The target is a bacterial DUF4258 domain-containing protein: MKEIIYSSHLKFRIKMRNIPFLLPKQIYQNAKERYFDVATGNKVAIKRVLYNGGERDMMVAYEENTSEIILITIHPLKLLQKFNRIKTKRWKKL

The starting minibinder, our first baseline, is: MKKVDRREYEAKGREYIRFMKSEGYTVARILSAVEMELEYAYEDRASGSYWTRFDIAFLEFVRDELLKLL

Structure prediction before any mutation:
Amino acid sequence: MKEIIYSSHLKFRIKMRNIPFLLPKQIYQNAKERYFDVATGNKVAIKRVLYNGGERDMMVAYEENTSEIILITIHPLKLLQKFNRIKTKRWKKL
Amino acid sequence: MKKVDRREYEAKGREYIRFMKSEGYTVARILSAVEMELEYAYEDRASGSYWTRFDIAFLEFVRDELLKLL
């Protein structure tokens, strides 16, 4: 089982944005969908979560090597954005 | 529409750069992370909320500062 590590970028940004510390890890671990993003070269995990008093899709971008999962960013995801990234083949299903 | 506070996002941006450098990141690696998040932030721009606009201003400031160092 690979170790899950928060990048320094993620640590700073979730504090700055008041995102719950465990939320990125929870999204990664429980994701319903995963994609490879050809534009960034990173993988993306998506889960619908409770965020700011409401449910919405959130994405977590991450890197993966032989021993580690490195979480890079977390962002809200709108349904139209997800559809367009899949339709244009920017996101390839994993 | 409330204007984002330039003094605040510039101060936060300098704090971020100092933090990332103290963690051992090269300018190029910091820039890569910032540019990736900026791409996602631009796609979410339509909301126009103060915090979305603040995030974009912060990220653009950081990107621009890092580009001066390359």

Every structure and binding effect described here is a computed prediction, and none has been measured.

## Mutant 1: Y16F

Q: The binder's Tyr16, on helix 1, hydrogen-bonds to the target's His9 and rests against both that residue and Phe12. Is Y16F predicted to bind worse than the baseline?

A: Yes, far worse. The mutant has no reliable predicted placement on the target. Phenylalanine lacks only the hydroxyl, so the hydrogen bond to His9 probably anchors the interface.

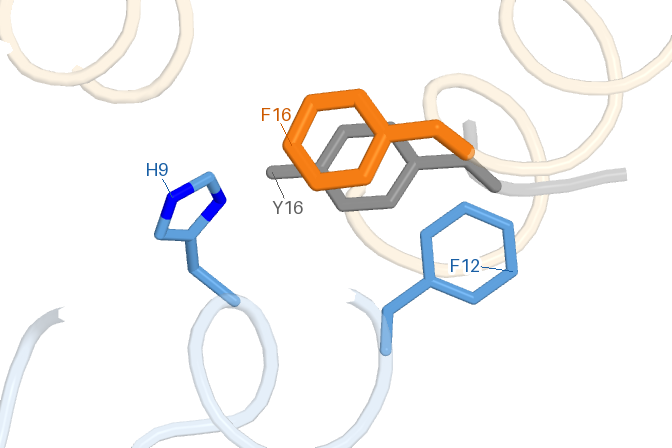
Y16F beside the target's His9 and Phe12, with the old side chain gray, the new one orange and target residues blue. Each close-up shows one of several predicted models, with close polar atoms joined by dashes; only those that persist from model to model count as bonds in the text.

## Mutant 2: Y16W

Q: Y16W puts a larger aromatic group where Tyr16 meets the target's His9 and Phe12. Is it a predicted improvement over the baseline?

A: No, it's a large step backward, and no convincing complex emerges. Tryptophan can donate a hydrogen bond, but its bulk and differently placed donor probably do not suit this site.

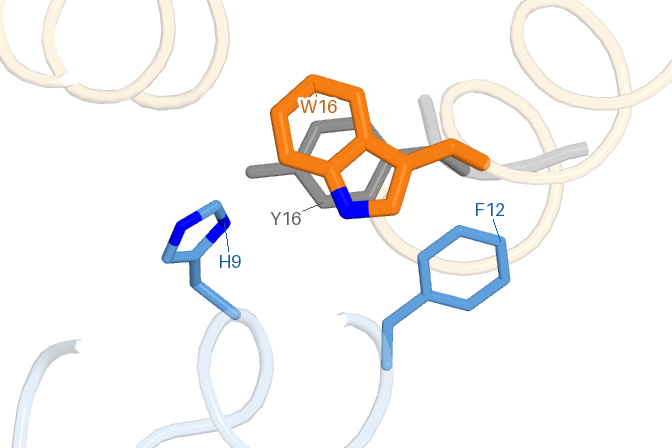
Y16W with the target's His9 and Phe12.

## Mutant 3: K12F, M20Y, F58V

Q: On helix 1, Lys12 touches the target's Phe12 and Met16, and Met20 touches its Ser8 and His9. On helix 3, Phe58 lies against target Arg13 and Met16. Evaluate K12F, M20Y and F58V together: is the predicted binder better, worse or equivalent?

A: Much worse. The binder sits differently, with its new Phe12 against target Leu80, Phe83 and Asn84, its Tyr20 against Phe83 and its Val58 against Leu80. The reshaped surface may no longer match the original site, though no single mutation can be blamed.

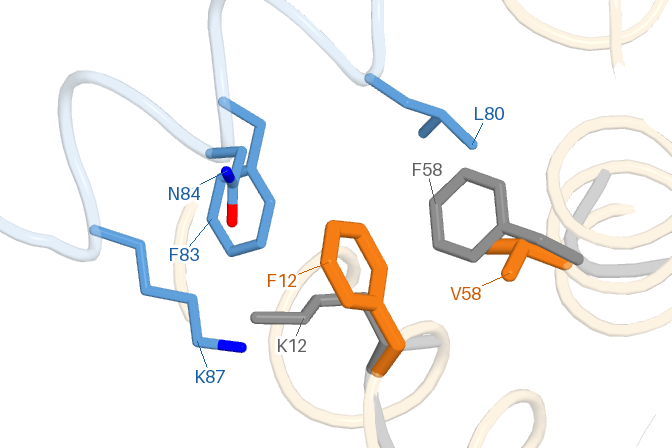
K12F and F58V, with the old binder overlaid on the new pose, near target Leu80, Phe83, Asn84 and Lys87.

## Mutant 4: R6K

Q: Arg6, on helix 1, makes no lasting contact with the target. Does R6K gain or lose predicted affinity?

A: Neither; it is about unchanged. Lysine makes no lasting contact either, and keeping the charge at a position outside the interface probably disturbs little. The baseline retains Arg6.

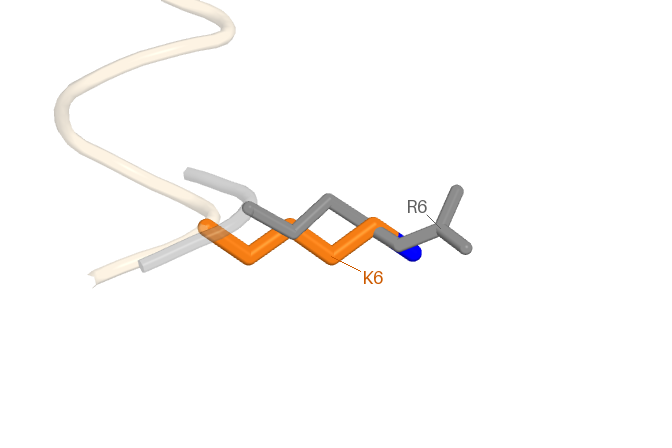
R6K, with no target residue near enough to draw.

## Mutant 5: E23Y

Q: Glu23, on helix 1, lies against the target's Ser8 and hydrogen-bonds to it. Is E23Y expected to bind worse than the baseline?

A: Yes, by a wide margin. The binder cannot be placed with confidence. A bulky tyrosine probably cannot reproduce the carboxylate's hydrogen bond to Ser8.

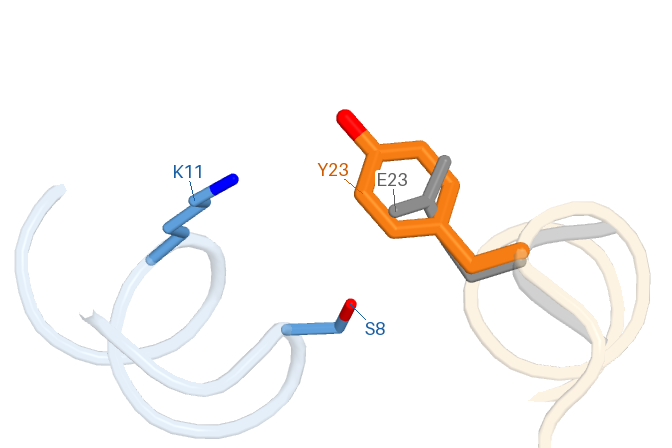
E23Y, overlaid on the earlier design's pose, with target Ser8 and Lys11.

## Mutant 6: E37T

Q: Glu37, on helix 2, hydrogen-bonds to the target's His9, forms salt bridges with its Arg13 and Arg17, and presses against His9, Arg13 and Thr73. Does E37T improve on the baseline in the predictions?

A: No, it's a major setback. Thr37 keeps only the bond to His9, and the binder's Phe58 loses touch with Arg13. New contacts from binder Tyr50 to target Arg17 and the Ile74 backbone do not compensate. The likely problem is that a short, neutral side chain cannot pair with the arginines.

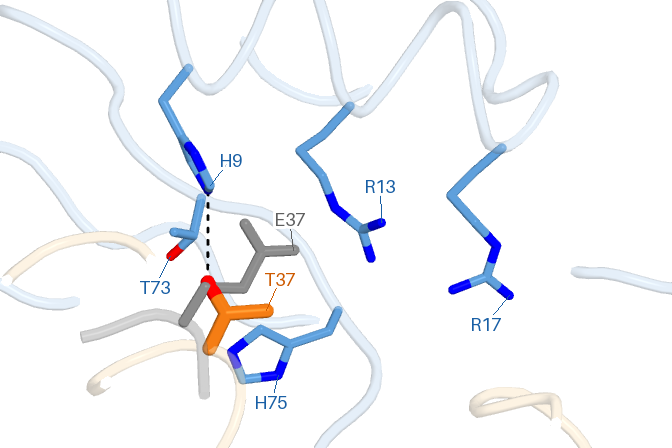
E37T among the target's His9, Arg13, Arg17, Thr73 and His75.

## Mutant 7: E37D, E43N, A46S

Q: Along helix 2, Glu37 engages the target's His9, Arg13, Arg17 and Thr73. Glu43 forms salt bridges with target Arg85 and Arg90 and a backbone hydrogen bond to Gln81, while Ala46 grazes target Lys78. With E37D, E43N and A46S, is predicted binding better, worse or equivalent?

A: About equivalent, so the baseline stays. The binder's Asp37 keeps the Arg13 salt bridge and hydrogen-bonds to target His9 and His75, which suggests that charge matters more than length here. Asn43 retains only the backbone bond, and Ser46 still just brushes Lys78. New hydrogen bonds from binder Tyr40 to target Arg85 and from binder Tyr50 to target Arg17 may offset the lost salt bridges.

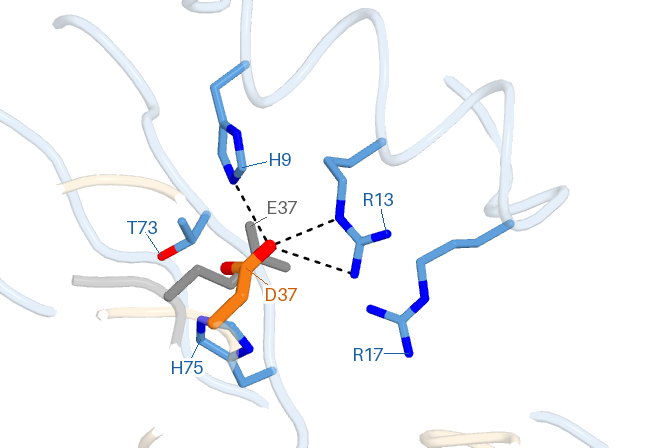
E37D with the target's His9, Arg13, Arg17, Thr73 and His75.

## Mutant 8: K12F

Q: The binder's Lys12 rests on the target's Phe12 and Met16. Does K12F alone gain or lose predicted affinity?

A: Neither; it stays about level, and the lysine is kept. The new ring touches the same residues, so lysine's hydrocarbon stem apparently serves this greasy patch just as well. K12F by itself therefore does not account for mutant 3.

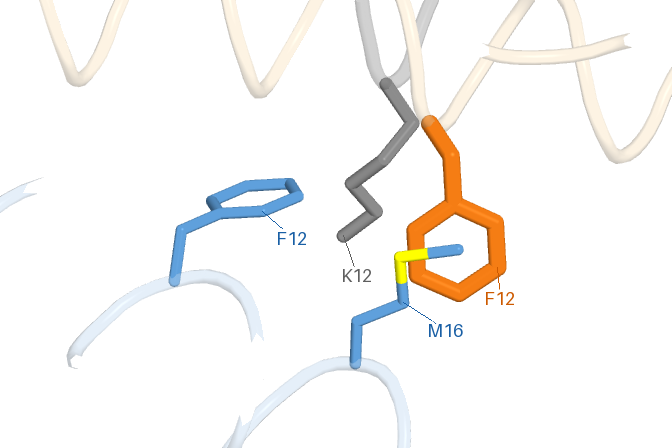
The binder's K12F beside the target's Phe12 and Met16.

## Mutant 9: Y16T

Q: Y16T puts a small, hydroxyl-bearing residue where Tyr16 contacts the target's His9 and Phe12. Is its modelled binding worse than the baseline's?

A: Yes, much worse, with no dependable bound arrangement. Threonine's hydroxyl probably sits too near the backbone to reach His9, and there is no ring to cover Phe12.

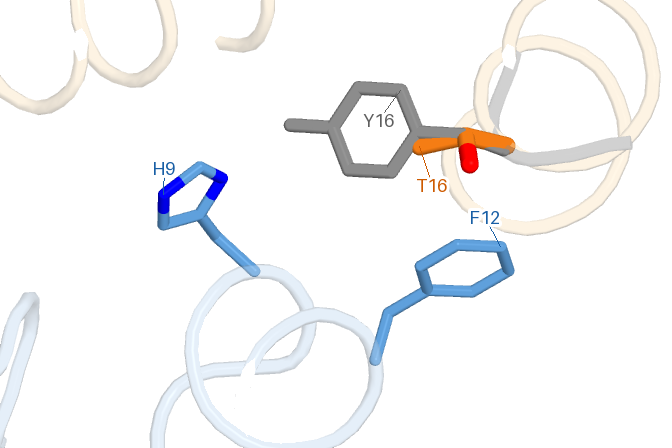
Y16T, overlaid on the earlier design's pose, with target His9 and Phe12.

## Mutant 10: Y16E

Q: Y16E replaces the same tyrosine, next to target His9 and Phe12, with a flexible hydrogen-bond acceptor. Is this a predicted improvement?

A: No, it falls far behind, again without a trustworthy placement. Taken together, the substitutions at position 16 suggest that the site needs both tyrosine's ring and the hydroxyl at its tip.

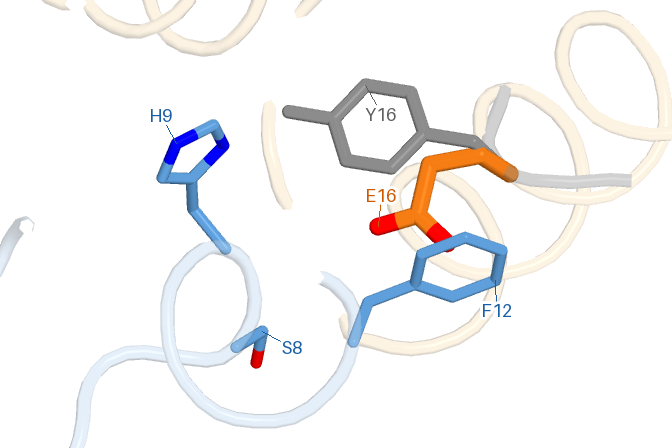
Y16E, overlaid on the earlier design's pose, with target Ser8, His9 and Phe12.

## Mutant 11: E37S

Q: The binder's Glu37 bonds to target His9 and pairs with Arg13 and Arg17. Evaluate E37S: is the predicted binder better, worse or equivalent?

A: Far worse. Ser37 holds only the His9 hydrogen bond, while binder Asp44 parts from target Lys78 and binder Phe58 from Arg13. Since unbranched serine fares like threonine, the missing charge is a likelier cause than threonine's branching.

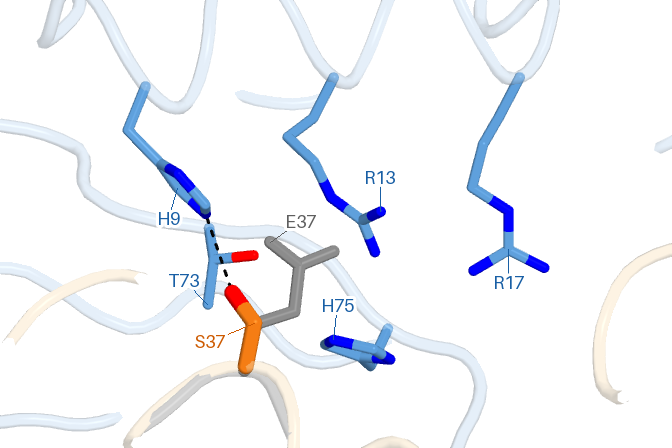
E37S with the target's His9, Arg13, Arg17, Thr73 and His75.

## Mutant 12: E39L

Q: Glu39, on helix 2, forms a salt bridge with the target's Arg90. Does E39L gain or lose predicted affinity?

A: It gains, and E39L joins the baseline. Leu39 only skims the target's Ala39, Thr40 and Arg90. Elsewhere, binder Asp44, Ser47 and Tyr50 gain hydrogen bonds to target Gln81, Lys78 and Arg17, respectively, while binder Glu43 loses its backbone bond to Gln81. Leucine's own contacts hardly explain the gain, though it may steady the helix and ease repulsion among nearby acidic residues.

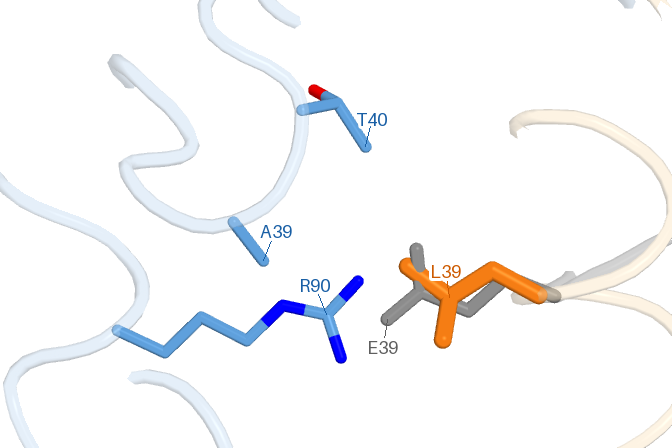
E39L near the target's Ala39, Thr40 and Arg90.

## Mutant 13: E43Q

Q: In the E39L baseline, Glu43 forms salt bridges with the target's Arg85 and Arg90. Is E43Q predicted to bind worse?

A: Yes, it is worse, and Glu43 stays. Gln43 reaches the same arginines, but through hydrogen bonds alone. Because the two side chains are so similar in shape, the lost charge is the probable cause.

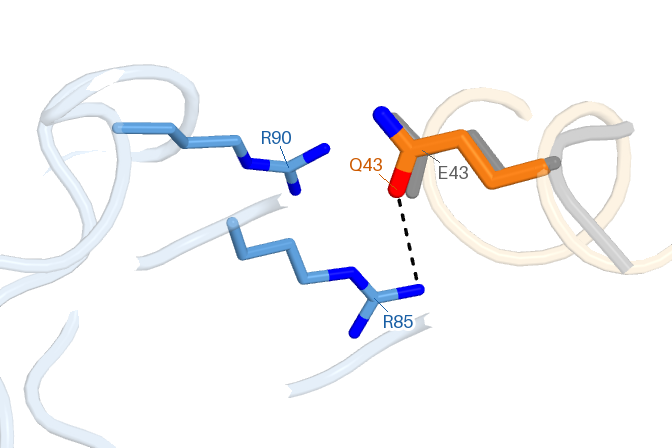
E43Q with the target's Arg85 and Arg90.

## Mutant 14: W51A

Q: Trp51, on helix 3, leans against the target's His75. Is W51A a predicted improvement over the baseline?

A: Yes, and the baseline now carries E39L and W51A. Ala51 has no persistent target contact, but binder Glu37 settles against target His9 and gains hydrogen bonds to Thr73 and His75. The tryptophan may have crowded this area. However, the same Glu37 contacts appear in mutant 13, so they cannot be the whole explanation.

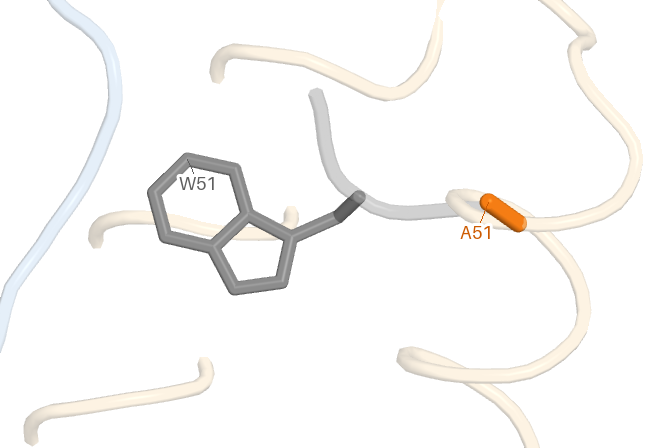
W51A, with the old binder overlaid on the new pose and no target residue near enough to draw.

## Mutant 15: E43Q in a new setting

Q: With W51A in place, the binder's Glu43 still pairs with target Arg85 and Arg90. Evaluate E43Q here: is predicted binding better, worse or equivalent?

A: Far worse this time. Gln43 hydrogen-bonds to Arg85 and makes a backbone bond to target Gln81, but no longer engages Arg90. Binder Glu37 also shifts, gaining a salt bridge to target Arg17 and losing its bonds to Thr73 and His75. Both tests suggest that position 43 benefits from a negative charge.

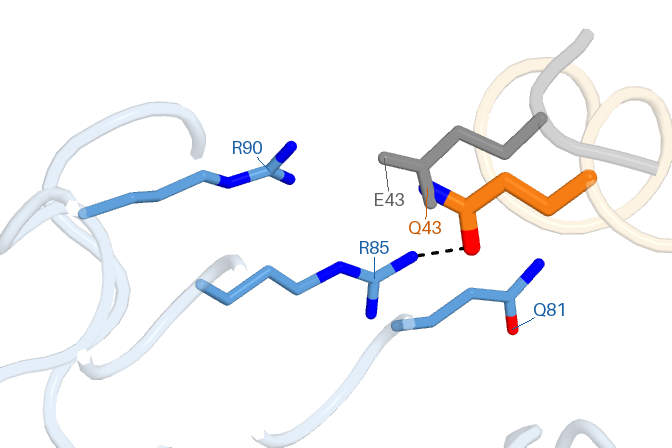
E43Q with the target's Gln81, Arg85 and Arg90.

## Mutant 16: Y16F, E23T, M36H

Q: The binder's Tyr16 and Glu23 hydrogen-bond to target His9 and Ser8, respectively, and Met36 on helix 2 nestles against target Thr40, Ile72 and Thr73. Does combining Y16F, E23T and M36H gain or lose predicted affinity?

A: It loses a great deal, and no credible complex is modelled. Y16F was very costly by itself in the starting design and could be enough here. Shortening residue 23 and making residue 36 more polar may add to the cost, but their effects cannot be separated.

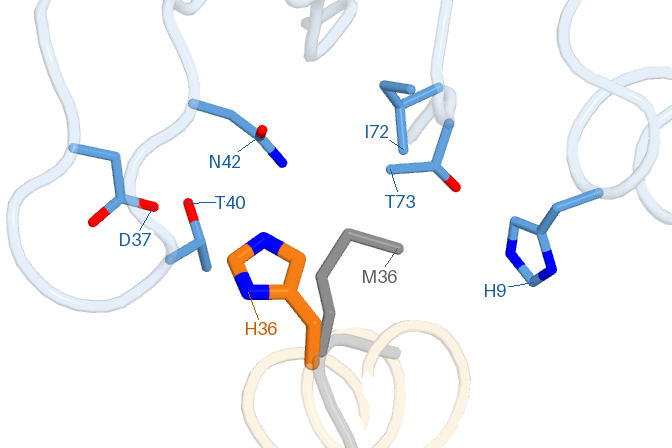
M36H, overlaid on the earlier design's pose, with target residues including Thr40, Ile72 and Thr73.

## Mutant 17: Y25F, A33S, E43F

Q: Tyr25, in a binder loop, touches the target's Ser8. On helix 2, Ala33 touches target His9, and Glu43 pairs with target Arg85 and Arg90. Is the Y25F, A33S, E43F mutant expected to bind worse than the baseline?

A: Yes, far worse, and its position on the target is uncertain. Losing the charge at position 43 is a plausible cause, given E43Q, though the other mutations may contribute.

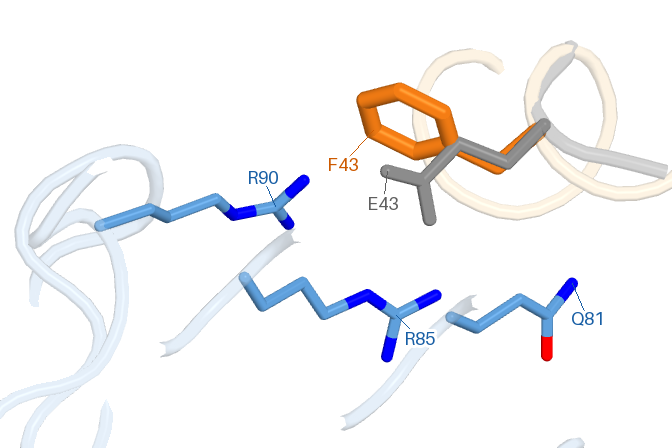
E43F, overlaid on the earlier design's pose, with target Gln81, Arg85 and Arg90.

## Mutant 18: E15I, A33F, L59Y

Q: Glu15 on helix 1 lies against the target's Phe12, Ala33 on helix 2 meets its His9, and Leu59 on helix 3 just brushes its Arg13. Are E15I, A33F and L59Y together a predicted improvement?

A: Yes, and all three are kept. Phe33 contacts target His9 and Ile72, Tyr59 also rests on His9, and Ile15 only grazes Phe12. Binder Tyr25 gains a hydrogen bond to the target's Ser8 backbone, and binder Arg29 a salt bridge to target Glu63. Meanwhile, binder Lys12 and Phe54 lose contact with target Phe12 and Met16, respectively. Fuller aromatic packing around His9 may explain the gain, but no one mutation can take the credit.

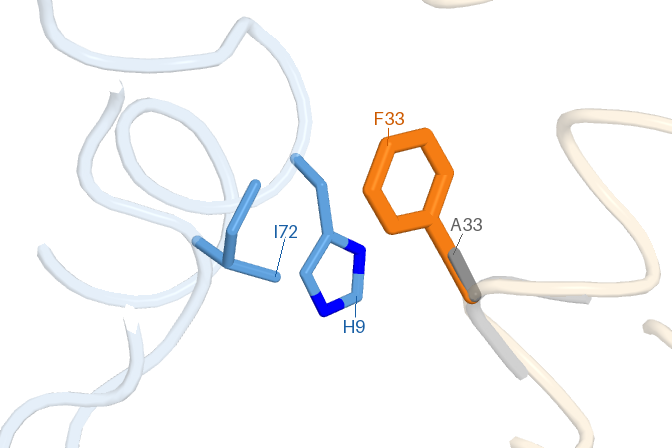
A33F with the target's His9 and Ile72.

## What this target wants

The best design overall is mutant 18, which carries E15I, A33F, E39L, W51A and L59Y and is predicted to bind far better than the start.

Its sequence is: MKKVDRREYEAKGRIYIRFMKSEGYTVARILSFVEMELLYAYEDRASGSYATRFDIAFYEFVRDELLKLL

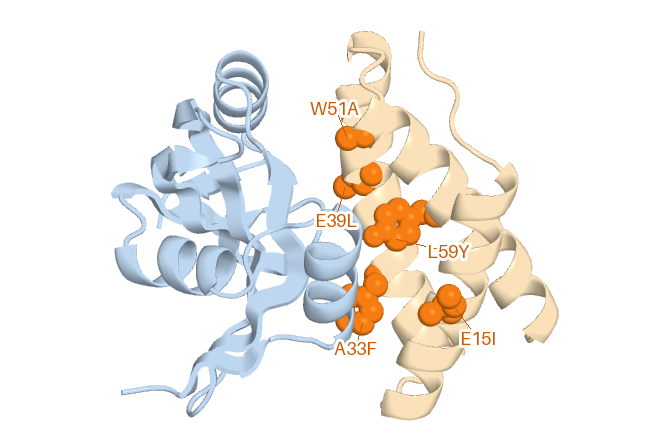
The whole final complex, with the target pale blue, the binder pale orange and side chains that differ from the start as orange spheres.

The predictions favor a binder that surrounds the target's His9 and covers the neighboring Ser8 and Phe12. The binder's Tyr16 appears to need both its ring and its hydroxyl, and glutamate is preferred over tyrosine at position 23, facing Ser8. Binder Phe19, Met20 and Tyr25 fill out this patch. Aromatic residues at positions 33 and 59 are favored too, although they are tested only together and alongside Ile15. Further packing comes from binder Met36 on target Ile72 and Thr73, binder Tyr40 on target Met59, His75 and Arg85, and binder Phe58 on target Met16.

The predictions also favor acidic side chains opposite the target's arginines, above all at binder position 37, facing Arg13, and position 43, facing Arg85 and Arg90. Aspartate at 37 and neutral asparagine at 43 are tolerated in one combined mutant, but every single mutation that removes either charge lowers predicted affinity. Binder Asp44 and Asp55 extend the pattern, pairing with target Lys78 and with Arg13 and Arg17, respectively.

Not every contact is worth keeping, since leucine is favored over a salt-bridging glutamate at binder position 39, and alanine over tryptophan at 51. The changes to avoid, according to the predictions, are replacing Tyr16, putting tyrosine at 23, and neutralizing 37 or 43 on its own.